# Substitutions in an antibody Fv against a BON domain-containing protein

The target is a BON domain-containing protein: MGDPPPVRGDLRPVSEPRPDYLPEAIREKLIHDPRVAEQDLRVEVRAHRVMLGGNVSSPQLKQRITEVAKELLPDYEVVNETTVVPAAEPDGEEPVS

The starting antibody Fv, numbered sequentially along each chain: VH: QVQLVQSGAEVKKPGASVKVSCKASGYTFNDYLMQWVRQAPGQGLEWMGEILPLFGTTEYTENFKDRVTMTRDTSTSTVYMELSSLRSEDTAVYYCARDGSDYDDGKRDMVWGQGTLVTVSS VL: DIQMTQSPSSLSASVGDRVTITCGASENINNKLNWYQQKPGKAPKLLIYGASNLEDGVPSRFSGSGSGTDFTLTISSLQPEDFATYYCQNYYSTPLTFGQGTKVEIK

All structures and binding outcomes here are computed predictions, and none has been measured in an experiment.

1. The first mutant carries light Tyr92Leu in CDR-L3. The tyrosine rests against target Pro13 and Pro17, and its backbone hydrogen-bonds to that of target Arg18. The substitution is predicted to be tolerated, without any gain, so the starting design remains the parent sequence, the best so far and the basis for the next mutant. Leucine makes no lasting contact, and neighboring light Ser93 loses its hydrogen bond to target Glu16, which suggests that these interactions contribute little.

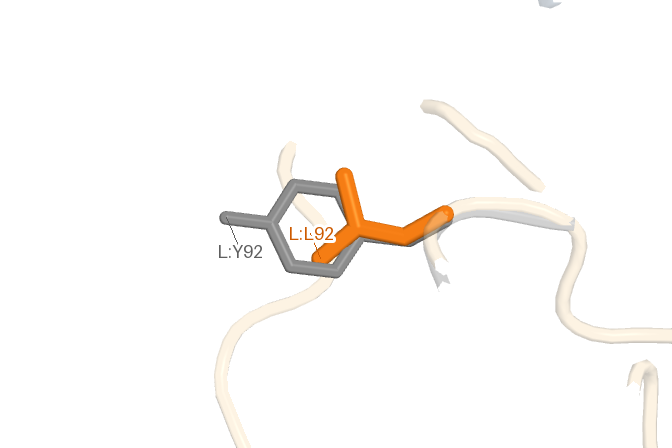
Light Tyr92Leu, with the old binder overlaid on the new pose, the old side chain gray and the new one orange; target residues, blue in close-ups, are too distant to appear here. Here and below, any dashes link polar atoms that lie close in one sampled model; the text counts only contacts that most of the models share.

2. Light Ser93Tyr puts a large ring in place of the small CDR-L3 residue that hydrogen-bonds to the backbone of target Glu16. This mutant is predicted to bind worse and is dropped. Tyrosine lies along target Ser15, Glu16 and Pro17, but the binder shifts, and light Glu27 loses its contact with target Val14 and its hydrogen bonds to target Ser15. The ring probably needs more room than this loop allows.

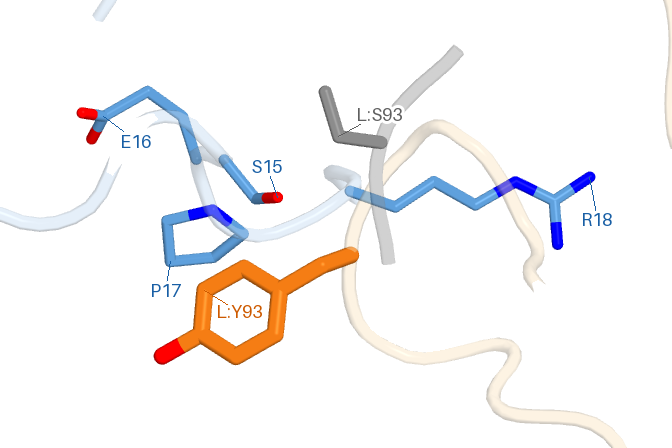
Light Ser93Tyr beside target Ser15, Glu16, Pro17 and Arg18.

3. Heavy Ser101Glu adds a negative charge to CDR-H3, where serine only grazes target Tyr21. Predicted binding is about the same, and the parent sequence stands. Glutamate settles against target Tyr21 and forms a main-chain hydrogen bond with target Asp20. It also brings two acidic groups close together, so repulsion from that aspartate may cancel the benefit.

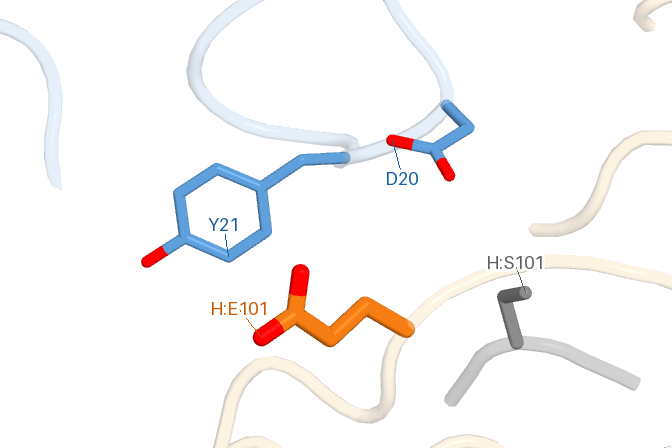
Heavy Ser101Glu with target Asp20 and Tyr21.

4. Heavy Ser101Ile/light Thr94Ile makes two positions more hydrophobic. The serine sits at the edge of target Tyr21, and the CDR-L3 threonine leans on target Arg18. The pair is expected to neither help nor hurt and is not kept. Each isoleucine contacts the same partner as its predecessor. Heavy Tyr103 also gains contact with target Leu22, including a hydrogen bond to its backbone, and heavy Asp104 forms a salt bridge with target Arg46. The contacts do not explain why these additions bring no gain.

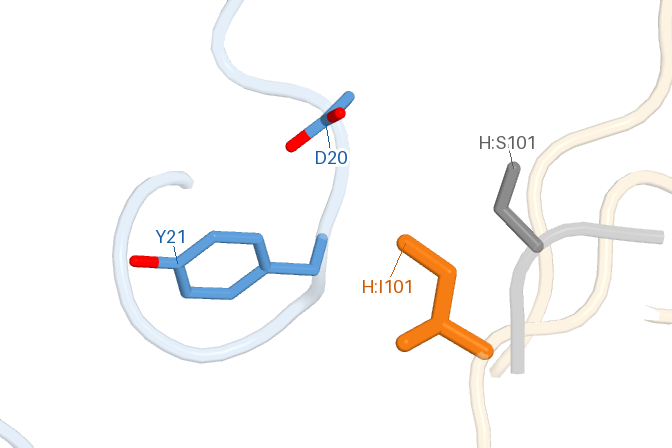
Heavy Ser101Ile near target Asp20 and Tyr21.

5. Light Glu27Ile replaces a CDR-L1 glutamate that runs along target Pro13, Val14 and Ser15, hydrogen-bonding to the latter two. The substitution is predicted to be tolerated, and the parent sequence is unchanged. Isoleucine merely brushes target Ser15, and the bond from light Ser93 to target Glu16 disappears. Hydrogen bonds along this stretch may be worth little because water can satisfy the same groups.

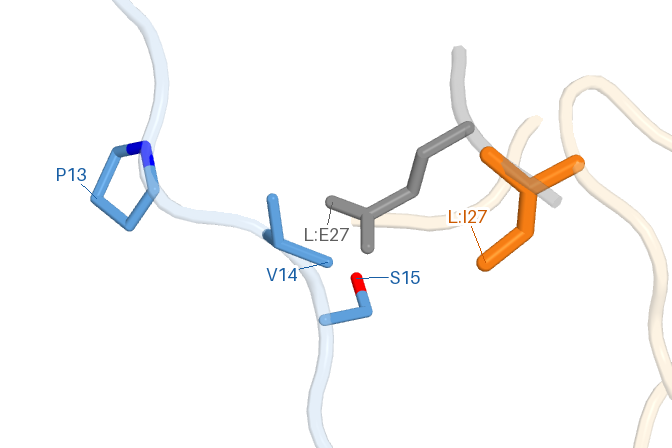
Light Glu27Ile alongside target Pro13, Val14 and Ser15.

6. Light Thr94Asn exchanges the threonine lying against target Arg18 for an amide. This is predicted to boost binding, and the mutant becomes the parent sequence. Asparagine hydrogen-bonds to that arginine, and the positive charge of heavy Arg108 is no longer close to it, although light Glu27 slips off target Val14. Arginine donates hydrogen bonds readily, so a well-placed amide oxygen probably offers what threonine and isoleucine do not. Reduced repulsion may also contribute.

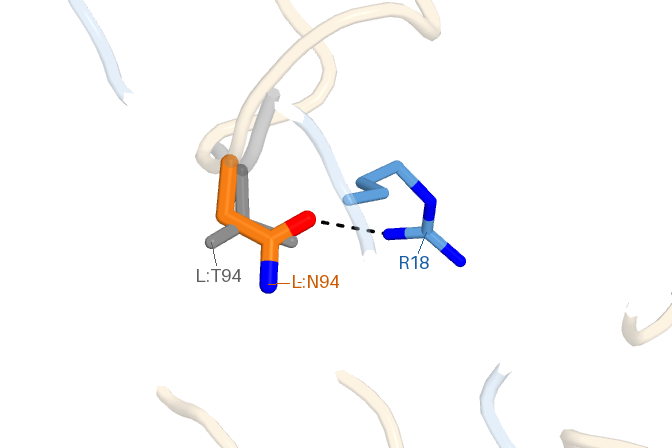
Light Thr94Asn at target Arg18, with the old binder overlaid on the new pose.

7. Heavy Tyr103Lys puts a flexible, positive side chain in CDR-H3, where the tyrosine now touches target Asp20, Leu22 and Pro23. The substitution is predicted to be advantageous and is carried forward. Lysine has no consistent partner on the target, so the contacts do not account for the gain. Longer-range attraction to target Asp20 is one possibility, and relief from an awkwardly placed ring is another.

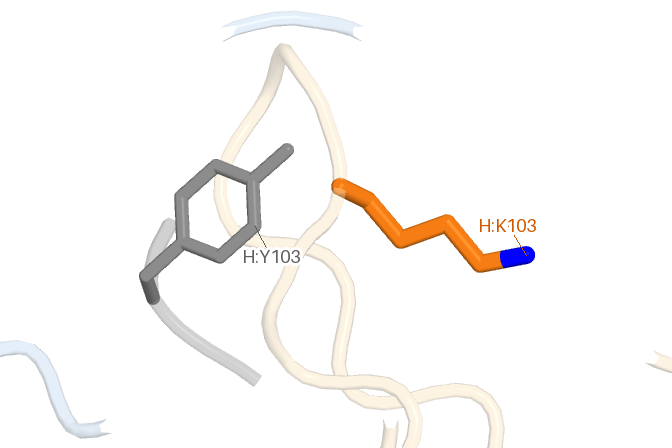
Heavy Tyr103Lys, with the old binder overlaid on the new pose and no target residue near enough to draw.

8. Heavy Thr28Ser/heavy Glu50Gln alters two loops. The CDR-H1 threonine scarcely reaches target His48, while the CDR-H2 glutamate forms a salt bridge with target Arg18. The mutant is predicted to bind better, and both substitutions join the parent sequence. Serine hydrogen-bonds to target His48. Glutamine gives up the salt bridge but hydrogen-bonds to target Arg18 and Tyr21 and rests against the latter. An amide can both donate and accept, which may suit a position between these residues, though neither substitution can be credited alone.

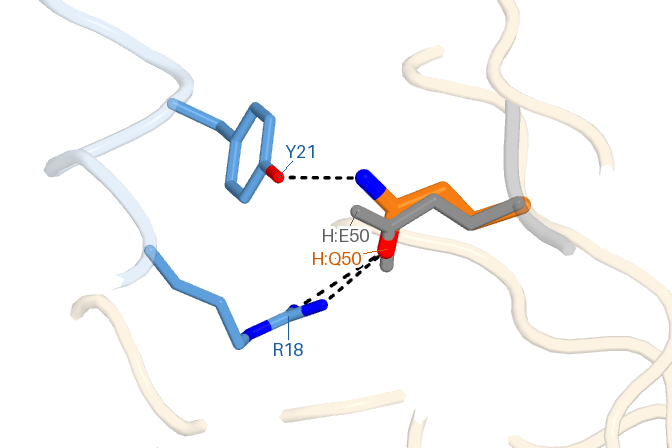
Heavy Glu50Gln with target Arg18 and Tyr21.

9. Heavy Leu52Val/light Glu27Met shortens a CDR-H2 leucine that contacts target Tyr21 and Leu22, and replaces the glutamate hydrogen-bonded to target Ser15. The combination is predicted to be severely damaging and is discarded. Valine keeps target Tyr21 but misses Leu22, which heavy Leu54 now touches. Methionine lies against target Ser15, and light Ser93 loses its bond to target Glu16. Since isoleucine is tolerated at light position 27, the shorter reach of valine is the likelier cause, though it is not tested separately.

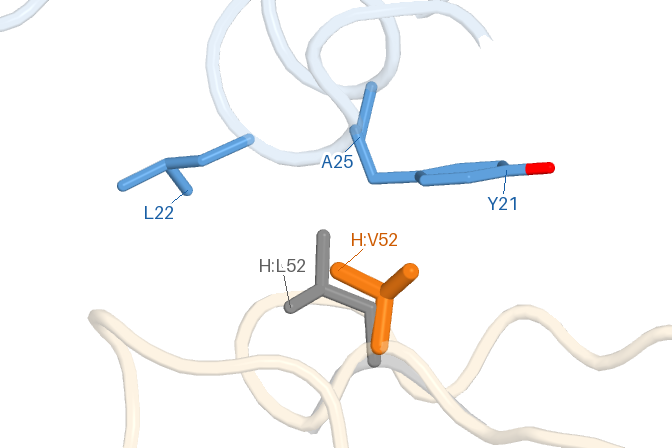
Heavy Leu52Val facing target Tyr21, Leu22 and Ala25.

10. Heavy Asp104Glu lengthens an acidic CDR-H3 residue that has no regular contact with the target. The predicted effect is neutral, so aspartate stays. Glutamate reaches far enough to form a salt bridge with target Arg46, but the cost of shedding water and ordering two flexible side chains may offset the attraction.

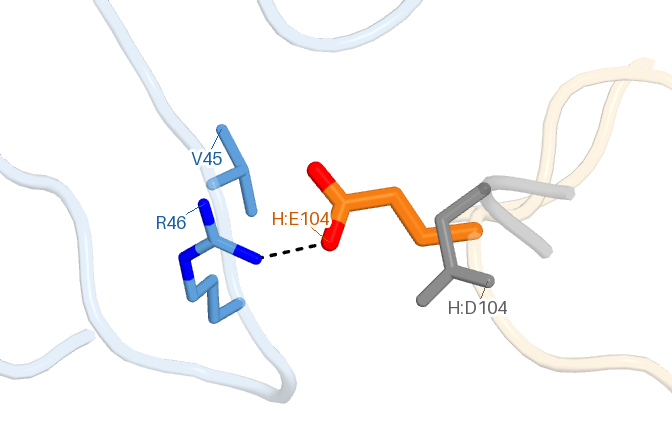
Heavy Asp104Glu near target Val45 and Arg46.

11. Heavy Thr57Asp introduces a charge in CDR-H2, where threonine just skims target Ala25. It is expected to make little difference and is not adopted. Aspartate makes the same glancing contact, suggesting that this position is too peripheral for the change to matter.

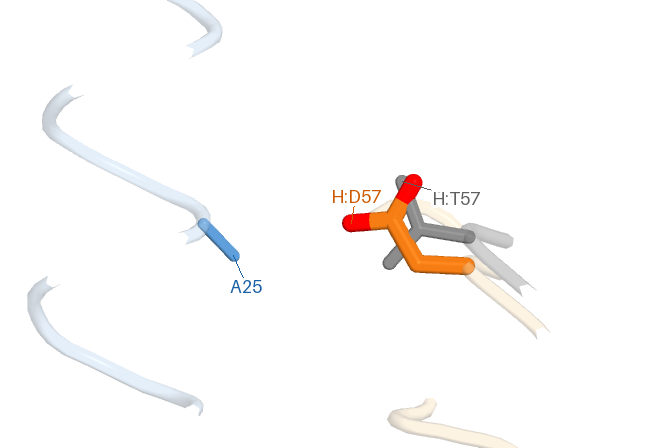
Heavy Thr57Asp beside target Ala25.

12. Heavy Phe55Tyr/light Ser93Lys changes both chains. The CDR-H2 phenylalanine nestles among target Ala25, Ile26, Lys29 and Leu73, and the serine bonds to the backbone of target Glu16. Together the substitutions are predicted to diminish binding sharply, and the parent sequence is retained. Tyrosine loses target Ile26 and Leu73, while lysine lies against target Glu16 and Pro17. The binder moves, separating heavy Ser28 and Asp31 from target His48, and heavy Leu52 from target Leu22. A hydroxyl may fit the hydrophobic patch poorly, and bulk at light position 93 may again be disruptive, so either or both could be responsible.

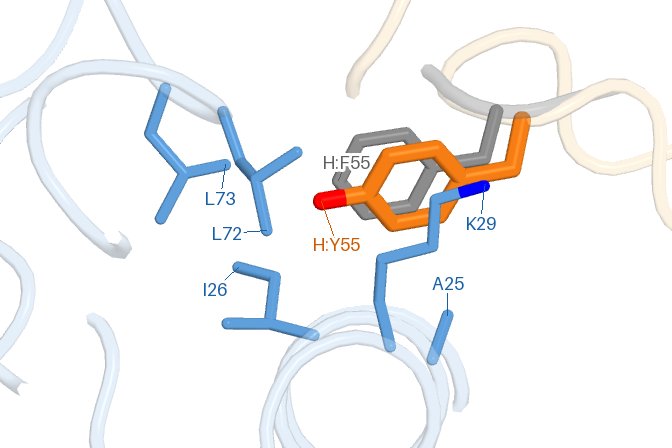
Heavy Phe55Tyr with target Ala25, Ile26, Lys29, Leu72 and Leu73.

13. Heavy Leu54His places a polar ring in CDR-H2, where leucine meets target Ile26 and Leu73. This is expected to hurt greatly, so leucine stays. Histidine keeps target Leu73 and picks up Leu22 and Tyr76, but loses Ile26. The likely problem is that its ring nitrogens gain no hydrogen bond to this largely nonpolar surface, which an aliphatic side chain covers more comfortably.

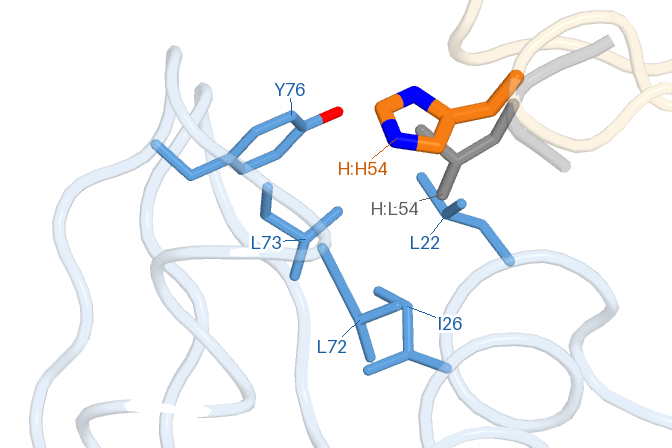
Heavy Leu54His among target Leu22, Ile26, Leu72, Leu73 and Tyr76.

14. Light Glu27Leu removes the glutamate that hydrogen-bonds to the backbone and side chain of target Ser15. The mutant is predicted to bind about as well as the parent sequence and does not replace it. Leucine finds no stable contact, and light Ser93 again lets go of target Glu16. As with isoleucine, these polar contacts appear dispensable.

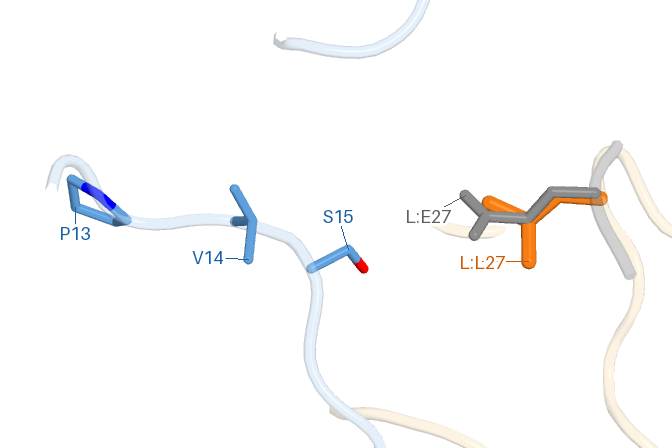
Light Glu27Leu near target Pro13, Val14 and Ser15.

15. Light Leu96Asp swaps the CDR-L3 leucine that flanks target Arg18 for a negative charge. This mutant is predicted to bind far worse and is set aside. Aspartate forms a salt bridge with the arginine, but heavy Gln50 loses its hydrogen bond to it. The ion pair probably cannot repay the burial of another charge, the loss of nonpolar support and the disturbed hydrogen bonding.

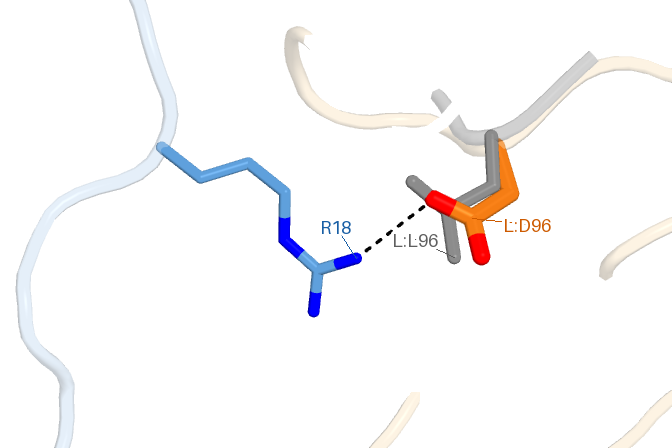
Light Leu96Asp at target Arg18.

16. Heavy Gln50Glu/light Asn94Thr restores the starting residues in place of two amides, each now hydrogen-bonded to target Arg18 and Tyr21. The reversal is predicted to be strongly damaging, and both amides remain. Glutamate regains its salt bridge and threonine its contact with target Arg18, but neither bonds to target Tyr21, and heavy Leu52 loses target Leu22. This supports the value of the amides as a pair, without separating their shares.

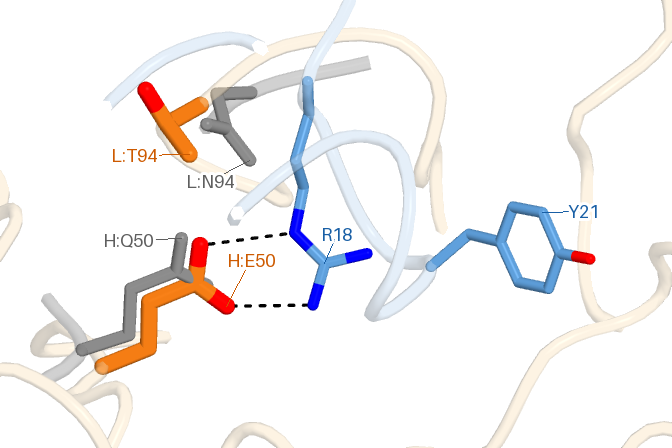
Heavy Gln50Glu/light Asn94Thr around target Arg18 and Tyr21.

17. Light Tyr92Gln replaces the tyrosine that sits against target Pro17 and shares a backbone hydrogen bond with target Arg18. The substitution is predicted to be tolerated but offers no advantage, so it is not kept. Glutamine preserves the backbone bond and loses the proline contact. Together with the leucine result, this suggests that the ring is not essential.

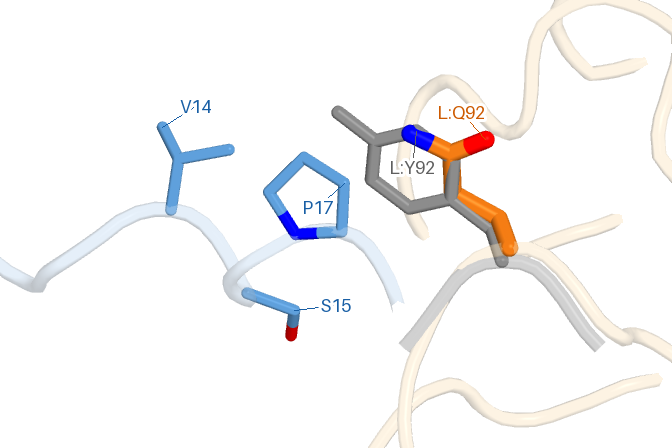
Light Tyr92Gln with target Val14, Ser15 and Pro17.

The best design overall is mutant 8, which carries heavy Thr28Ser/Glu50Gln/Tyr103Lys and light Thr94Asn. It is predicted to bind far better than the starting design, and its interface is modelled with confidence.

Its sequence is: VH: QVQLVQSGAEVKKPGASVKVSCKASGYSFNDYLMQWVRQAPGQGLEWMGQILPLFGTTEYTENFKDRVTMTRDTSTSTVYMELSSLRSEDTAVYYCARDGSDKDDGKRDMVWGQGTLVTVSS VL: DIQMTQSPSSLSASVGDRVTITCGASENINNKLNWYQQKPGKAPKLLIYGASNLEDGVPSRFSGSGSGTDFTLTISSLQPEDFATYYCQNYYSNPLTFGQGTKVEIK

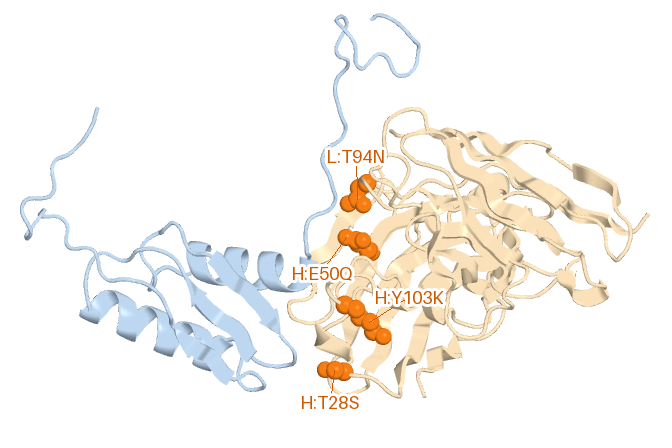
The final complex, with the target pale blue, the binder pale orange and the side chains that differ from the start as orange spheres.

The predictions favor a binder that surrounds target Arg18 and Tyr21 with both hydrogen bonds and nonpolar support. Neutral amides at heavy position 50 and light position 94 engage both residues, while light Leu96 flanks the arginine and heavy Asp99 supplies a salt bridge. A further acid at light position 96 is strongly disfavored, as is returning the two amides to glutamate and threonine.

The other main anchor appears to be the hydrophobic surface around target Leu22, Ala25, Ile26 and Leu73, covered by heavy Leu52, Leu54 and Phe55. The predictions favor keeping these side chains large and nonpolar. The evidence is direct for heavy Leu54 and comes from double mutants for the other two.

Elsewhere, the predictions favor a small residue at light position 93 and lysine over tyrosine at heavy position 103, and serine at heavy position 28 may help by bonding to target His48. Light positions 27 and 92 and heavy positions 57, 101 and 104 tolerate change with little predicted effect. The substitutions to avoid are those that add bulk beside target Ser15 to Pro17, bring polarity into the hydrophobic patch, or trade the hydrogen bonds around target Arg18 for extra charge.